The starting design is a 76-residue helical minibinder modelled against the anti-sigma F factor antagonist of Clostridiaceae. All structures and binding effects described here are computed, not measured.

Target sequence: MYLKFSKKDNTIIVMMSGELDHHSAENVRIKIDNKIDEFGSKNLIFDFSDVNFMDSSGIGIILGRYKKINEYGGKVAIVNLKPHIKRVFELGGLFKIIKEYESVEEAISNF

Starting design: SRMAELEKKVRELLERVRAVEKGDPTADDLVPTIVTLAAIEDEFGPETEPFAKLFRAIHQYLLAKHDEVEEAARRQ

Structure prediction before any mutation:
């Protein structure tokens, strides 16, 4: 799992590549939490464009970061989900609390 | 201890899984169980390694159940 961070306005964008699962979760969690704490940005966008697998560990990362950002008064969005990853989001009920957009630019426009 | 806390949460998770197995859940009825699993994994991280195979099996079961329930609902 590879992470690329960028910042735009008051938003961290994390682009993820590979598999978001039991094996990658610890490193992903640590890196994202460090960036949130370092930048003090209010909002977070998960870019899933190169994520080809996700399990319950991935659901946990999304929910945990959602709660963390909400504590700062910020918002979380998801972009670029592949169909089979959407299935996991549906199982977790994630779309009830986190909105999906077609692009990073669209997500930022709707914050 | 943290391990005792983890074991308690795993027992609670298993109770939820058993309720799903014995019931006739909707897709929404599965959400609390998968969220419970996900929360344990996020809170305890590497400490969950002794339960990795159990957690993988629960995830696969719930995903398959979700597909089954969604397919049945679509036919209605």
């Amino acid at each position: 799992m590879y992470l690329k961070f960028s910042k735009k306005d008051n938003t961290i964008i994390v682009m993820m590549s590979g598999e978001l699962d039991h094996h990658s979760a610890e490193n992903v969690r640590i890196k994202i939490d460090n960036k949130i704490d370092e930048f003090g940005s209010k909002n977070l966008i998960f870019d899933f464009s190169d994520v080809n697998f996700m399990d319950s560990s991935g659901i946990g990362i999304i929910l945990g970061r959602y709660k963390k950002i909400n504590e700062y008064g910020g918002k979380v969005a998801i972009v670029n989900l592949k169909p089979h990853i959407k299935r996991v989001f549906e199982l977790g009920g994630l779309f009830k609390i986190i909105k999906e957009y077609e692009s990073v630019e669209e997500a930022i426009s709707n914050f | 201890s943290r391990m005792a806390e983890l074991e308690k949460k795993v027992r609670e998770l298993l109770e939820r899984v058993r309720a799903v197995e014995k019931g006739d859940p909707t897709a929404d009825d599965l959400v609390p169980t998968i969220v419970t699993l996900a929360a344990i994994e996020d809170e305890f991280g590497p400490e969950t390694e002794p339960f990795a195979k159990l957690f993988r099996a629960i995830h696969q079961y719930l995903l398959a159940k979700h597909d089954e329930v969604e397919e049945a609902a679509r036919r209605q």

The binder meets the target with its second and third helices and the loop between them. Binder L30, I34, L62, L63 and H66 gather around target L91, while binder V31, V35 and A38 cover target G92, G93, L63 and I59. Binder E41 hydrogen-bonds to target S56 and S57, and binder H59 lies against target D55. Salt bridges join binder D28 to target K96, binder D42 to target R29 and R65, and binder D67 to target R87. This is the first working design, and a variant replaces it only when predicted to bind better.

## Trial 1: L30E/L37N/A52S

When L30E/L37N/A52S is applied, predicted binding weakens greatly. The two helix 2 leucines originally touch target L91 and S56, while binder A52 only grazes target H22. The variant cannot be placed reliably, so its contacts are unknown. Making two interface leucines polar is a plausible cause, although the three changes cannot be separated.

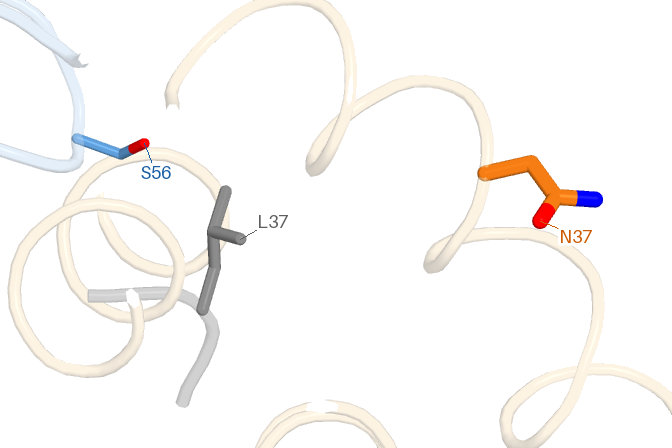
L37N beside target S56, with the variant laid onto the earlier pose and the old side chain in gray, the new in orange and the target in blue. Only one of the repeated predictions is pictured each time, with dashes for its possible hydrogen bonds; the description keeps to bonds found in a majority of the models.

## Trial 2: P46L

With P46L in place, the binder is expected to bind far worse. The loop proline rests against target E26, and the leucine variant has no dependable binding position. Proline restricts the backbone and may help set the turn between the helices in this design, but the contacts alone do not explain so large a loss.

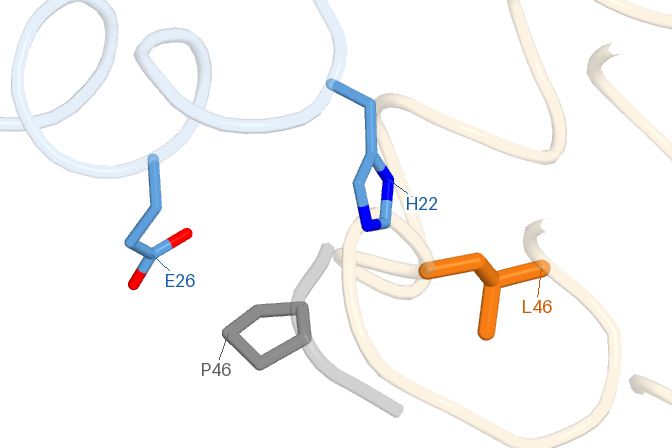
P46L, overlaid on the earlier pose, near target H22 and E26.

## Trial 3: P46A/E49H/L63A

P46A/E49H/L63A is predicted to be strongly detrimental. It replaces the loop proline, a glutamate that hydrogen-bonds to target H22, and a helix 3 leucine lying against target R87 and L91. No trustworthy complex emerges, and any of the three changes could contribute.

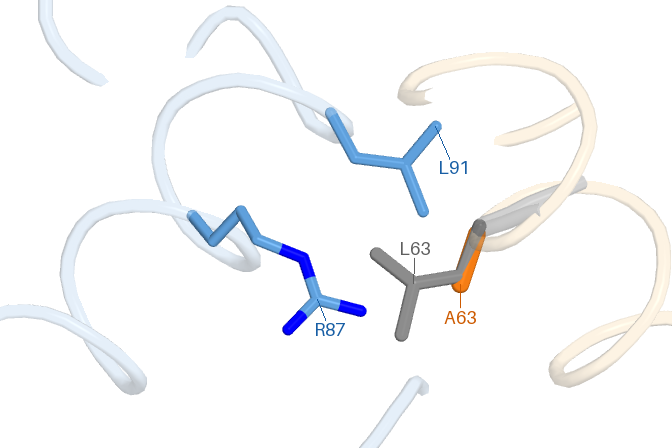
Binder L63A, overlaid on the earlier pose, with target R87 and L91.

## Trial 4: H59F

Relative to the working design, H59F is predicted to bind far better. On helix 3, the histidine touches target D55 and hydrogen-bonds to the backbone of target S56. Phenylalanine gives up that bond but contacts both residues and reaches target V88 and L91, while binder I34 gains contact with target G92. A nonpolar ring apparently suits this partly hydrophobic site well enough to outweigh the lost bond. H59F is carried forward.

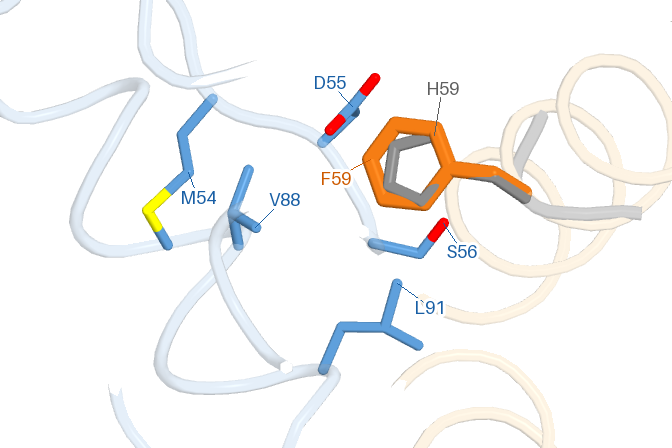
H59F among target M54, D55, S56, V88 and L91.

## Trial 5: E41Q

With E41Q, computed binding holds about steady. Glutamine keeps the glutamate's hydrogen bonds to target S56 and S57, including the one to the backbone of the latter. This helix 2 position therefore seems to need hydrogen bonding more than charge. The change is not adopted here.

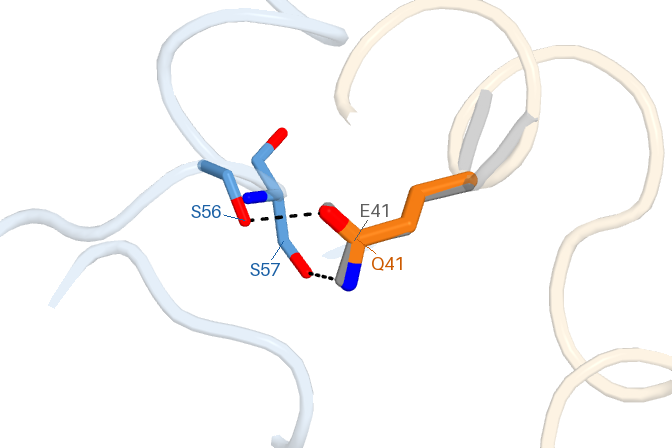
E41Q facing target S56 and S57.

## Trial 6: D42E

The binder bearing D42E is modelled to engage the target about as tightly as the working design does. Both acids form salt bridges with target R29 and R65 and lie over target G60. The longer glutamate also leans on target R29, without evident gain, and the working design is unchanged.

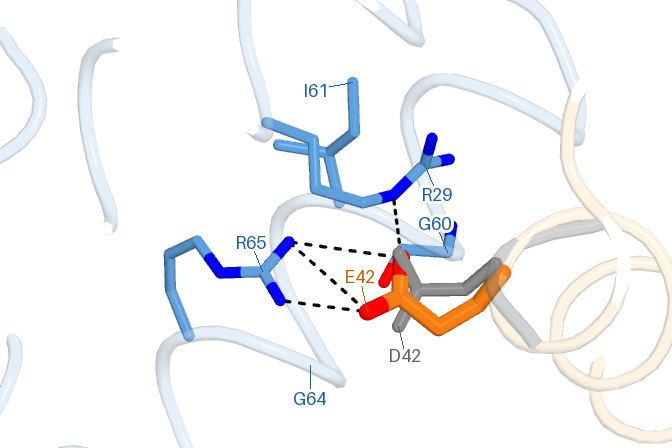
D42E with target R29, G60, I61, G64 and R65.

## Trial 7: I34Y/E41Y/A52Q

When I34Y/E41Y/A52Q is applied, binding is expected to weaken sharply. In the working design, I34 fits against target I59, L91 and G92, E41 bonds to the two target serines, and A52 touches target H22. All three replacements are larger, and the variant finds no convincing placement. Crowding is a reasonable inference, though it cannot be assigned to one position.

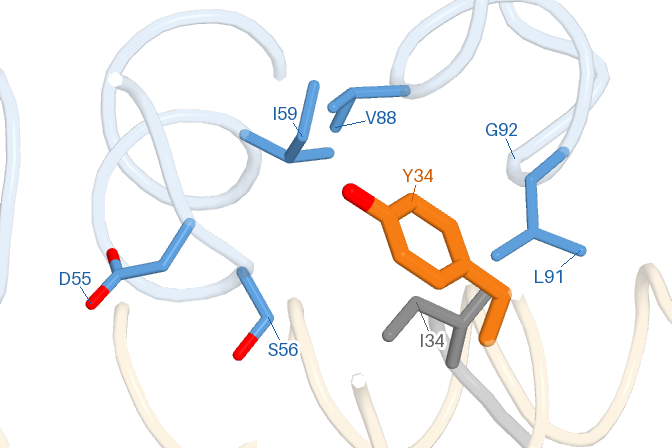
I34Y near target S56, I59, V88, L91 and G92.

## Trial 8: L30A

With L30A in place, predicted binding is much poorer. Leucine and alanine both only brush target L91 in these models, so the direct contact explains little. Nearby, however, binder D28 loses its salt bridge to target K96, and binder V31 leaves target G92 and G93. The leucine may help hold this end of helix 2 in position for its neighbours.

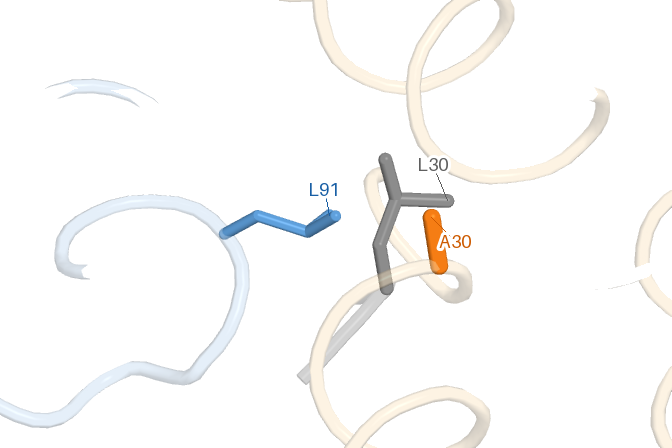
L30A beside target L91.

## Trial 9: A39M/E41Q/D42E

A39M/E41Q/D42E is predicted to be beneficial relative to the working design. Binder A39 has no consistent partner, whereas methionine reaches target L63. Binder Q41 preserves the serine hydrogen bonds, and E42 keeps both salt bridges while lying along target R29, G60 and G64.

Because E41Q and D42E are each about neutral alone, the new hydrophobic contact is an attractive explanation, but the changes may also act together. All three join H59F in the working design.

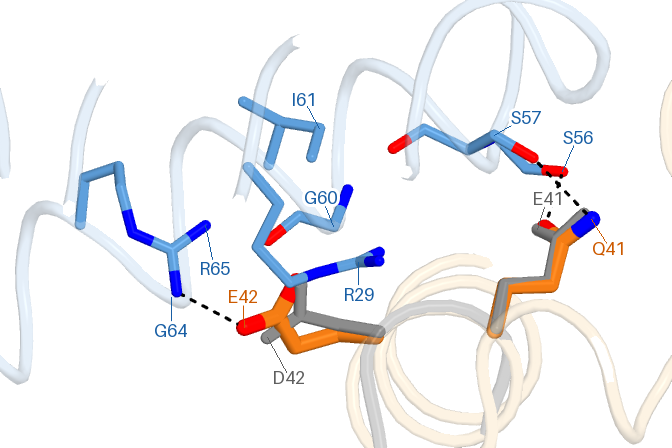
D42E and E41Q with target R29, S56, S57, G60, G64 and R65.

## Trial 10: E42Y

Relative to the new working design, E42Y is expected to bind far worse. Tyrosine touches target R29, G60, I61 and G64, with a hydrogen bond to target R65 and a backbone hydrogen bond to target R29. Both salt bridges are gone, however. Broader contact seems a poor substitute for a negative charge beside two arginines.

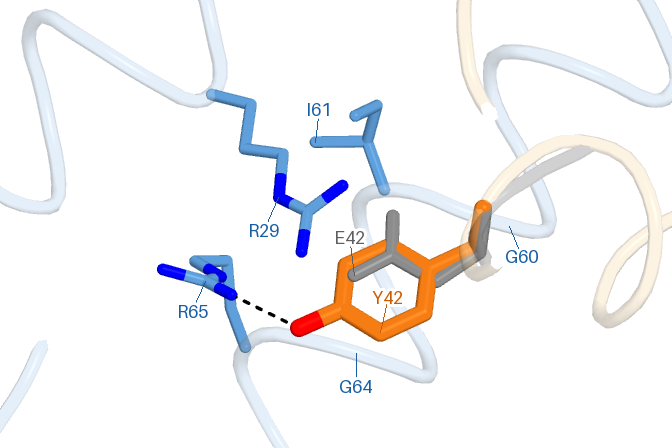
E42Y among target R29, G60, I61, G64 and R65.

## Trial 11: I34Y

With I34Y alone, computed binding deteriorates severely. Tyrosine retains the isoleucine's contacts with target I59, L91 and G92 and adds target S56. Yet binder V35 parts from target L63, and binder F59 from target L91. The bulky ring probably disturbs the fit of the surrounding hydrophobic side chains.

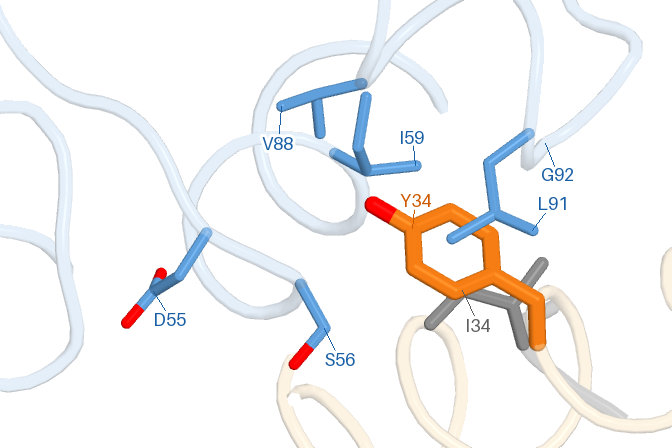
I34Y with target D55, S56, I59, V88, L91 and G92.

## Trial 12: D28E/E42Y/F59H

The binder bearing D28E/E42Y/F59H is predicted to engage the target far less tightly. Binder E28 keeps the salt bridge to target K96, but Y42 makes neither arginine bridge and only rests against target R29. Binder H59 touches target D55 and V88 while losing target S56 and L91.

Elsewhere, binder I34, M39 and Q41 lose close packing with target G92, L63 and S56, respectively, although binder L63 gains target R87. The outcome agrees with that of E42Y alone, but the share of each change is unresolved.

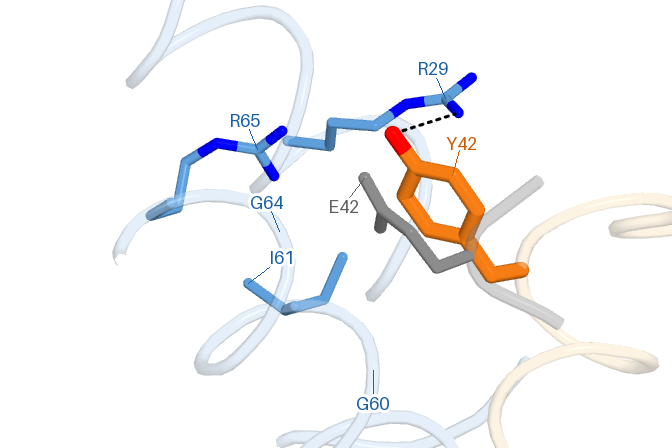
E42Y beside target R29, G60, I61, G64 and R65.

## Trial 13: P46Y/F59S/L62S

When P46Y/F59S/L62S is applied, modelled binding falls steeply. Binder F59 and L62 both cover target L91 in the working design, and small polar serines are unlikely to do the same. The loop also loses its proline beside target E26. With no reliable structure for the complex, these effects cannot be told apart.

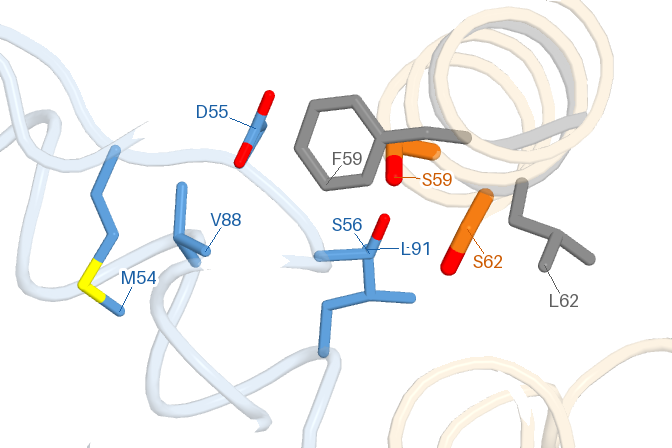
F59S and L62S, overlaid on the earlier pose, with target M54, D55, S56, V88 and L91.

## Trial 14: Q41E/E42D/F59H

With Q41E/E42D/F59H in place, the binder is expected to bind worse. These reversions leave A39M as the only difference from the start. The serine hydrogen bonds and arginine salt bridges survive, but binder H59 trades target V88 and L91 for its backbone bond to target S56, and binder I34 loses target I59 and G92. The pattern suggests that the cost lies in hydrophobic packing.

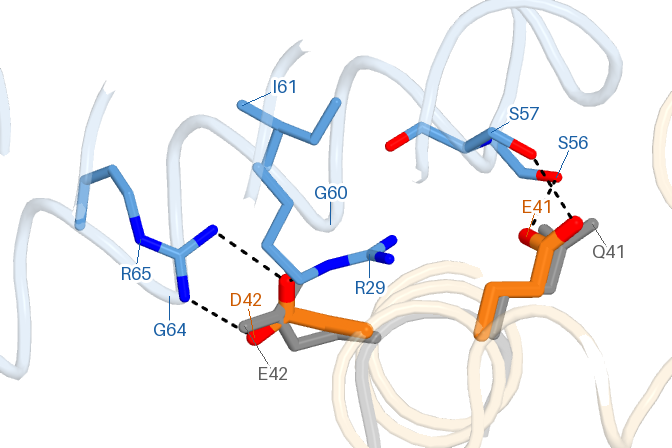
E42D and Q41E with target R29, S56, S57, G60 and R65.

## Trial 15: L30Y/Q41H/H66Y

L30Y/Q41H/H66Y is predicted to be highly detrimental. Binder Y30 scarcely reaches target L91, and H41 hydrogen-bonds to target S56 but no longer to target S57. Binder Y66 adds contact with target E90, an acid that now also lies near the like-charged binder E70.

Binder V31 shifts from target G92 and G93 to target L91, and binder D28 loses its salt bridge. These losses echo L30A and hint at a role for position 30, without isolating it.

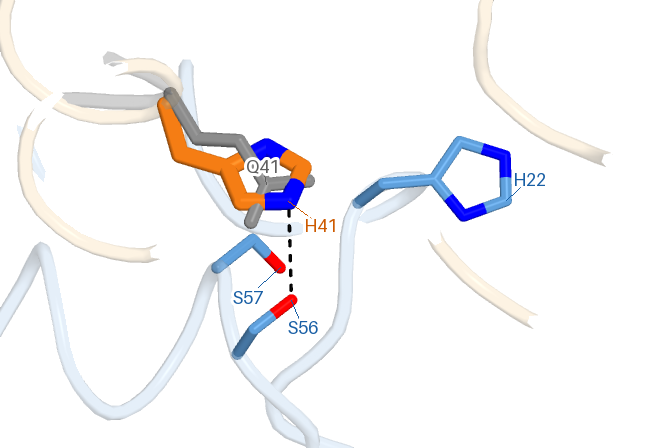
Q41H near target H22, S56 and S57.

## Trial 16: F59Q

Relative to the working design, F59Q is computed to bind worse. Glutamine touches target D55 and hydrogen-bonds to both the side chain and backbone of target S56, but gives up target V88 and L91. Binder I34 again loses target I59 and G92. As with histidine, polar bonds appear not to repay the loss of the phenyl ring's packing.

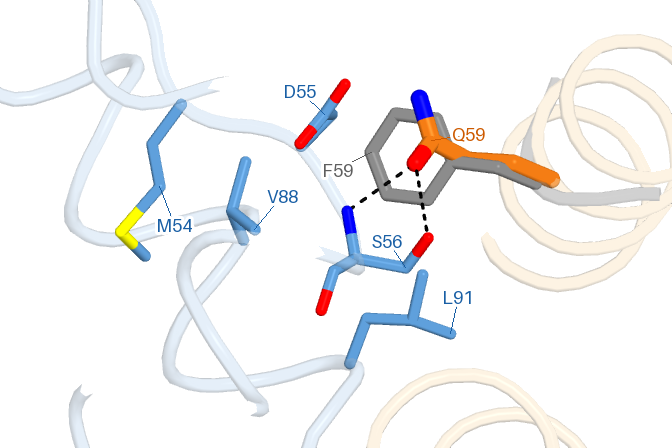
F59Q among target M54, D55, S56, V88 and L91.

## Trial 17: M39A/E42D/F59H

With M39A/E42D/F59H, predicted binding deteriorates greatly. Binder D42 keeps both salt bridges, but A39 cannot reach target L63, H59 loses target V88 and L91, and I34 loses target I59 and G92. Trial 14 shares two of these changes, retains methionine and suffers less. That supports a contribution from binder M39, although the two variants also differ at position 41.

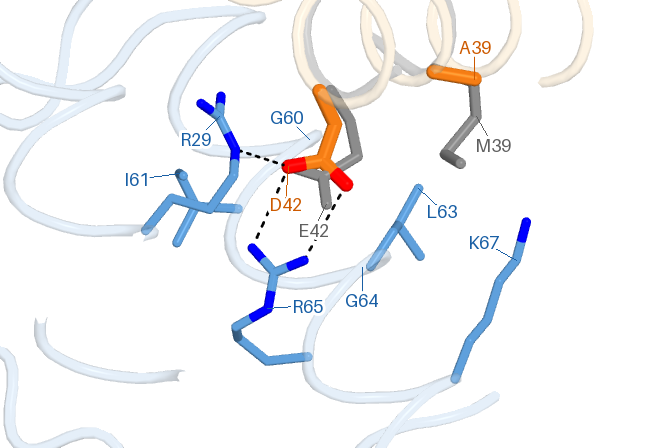
E42D and M39A with target R29, G60, L63, G64, R65 and K67.

## Trial 18: P46K

The binder bearing P46K is predicted to engage the target about as tightly as the working design does. Lysine makes only glancing contact with the proline's partner, target E26, and binder I34 loses target G92. Proline thus appears dispensable here. The contrast with P46L could reflect lysine's suitability for a loop near an acid, or a more tolerant working design; the contacts do not decide. P46K is not adopted.

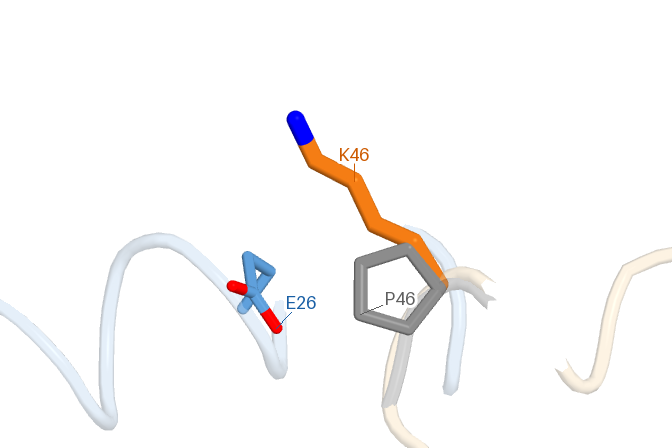
P46K beside target E26.

## The final design and the target's preferences

The best design overall is that of trial 9, which carries A39M/E41Q/D42E/H59F. It is predicted to bind far better than the start, and its interface is modelled with confidence.

Final design: SRMAELEKKVRELLERVRAVEKGDPTADDLVPTIVTLAMIQEEFGPETEPFAKLFRAIFQYLLAKHDEVEEAARRQ

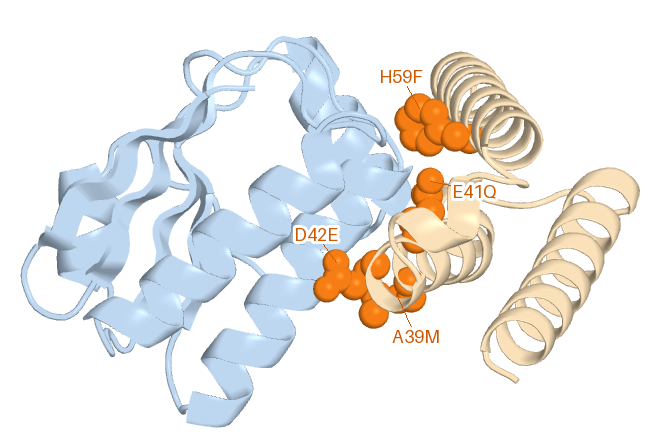
The final complex, with the target in pale blue, the binder in pale orange and the side chains of A39M/E41Q/D42E/H59F as orange spheres.

The predictions favor a closely fitted hydrophobic cluster around target L91. Phenylalanine at binder position 59 has the clearest support, outperforming histidine and glutamine despite their hydrogen bonds. Isoleucine suits binder position 34, and leucine at 30 matters more than its modest contact suggests. Binder L62, L63 and H66 complete the cluster, though none is tested alone, and methionine at 39 probably helps by covering target L63.

At the polar part of the site, the predictions favor glutamine or glutamate at binder position 41, facing target S56 and S57, and either acid at binder position 42, facing target R29 and R65. Loop position 46 accepts proline or, in the final design, lysine, whereas leucine fares badly in the starting design. The models argue against tyrosine at binder positions 34 and 42, against shortening L30, and against exchanging the nonpolar ring at 59 for a polar side chain.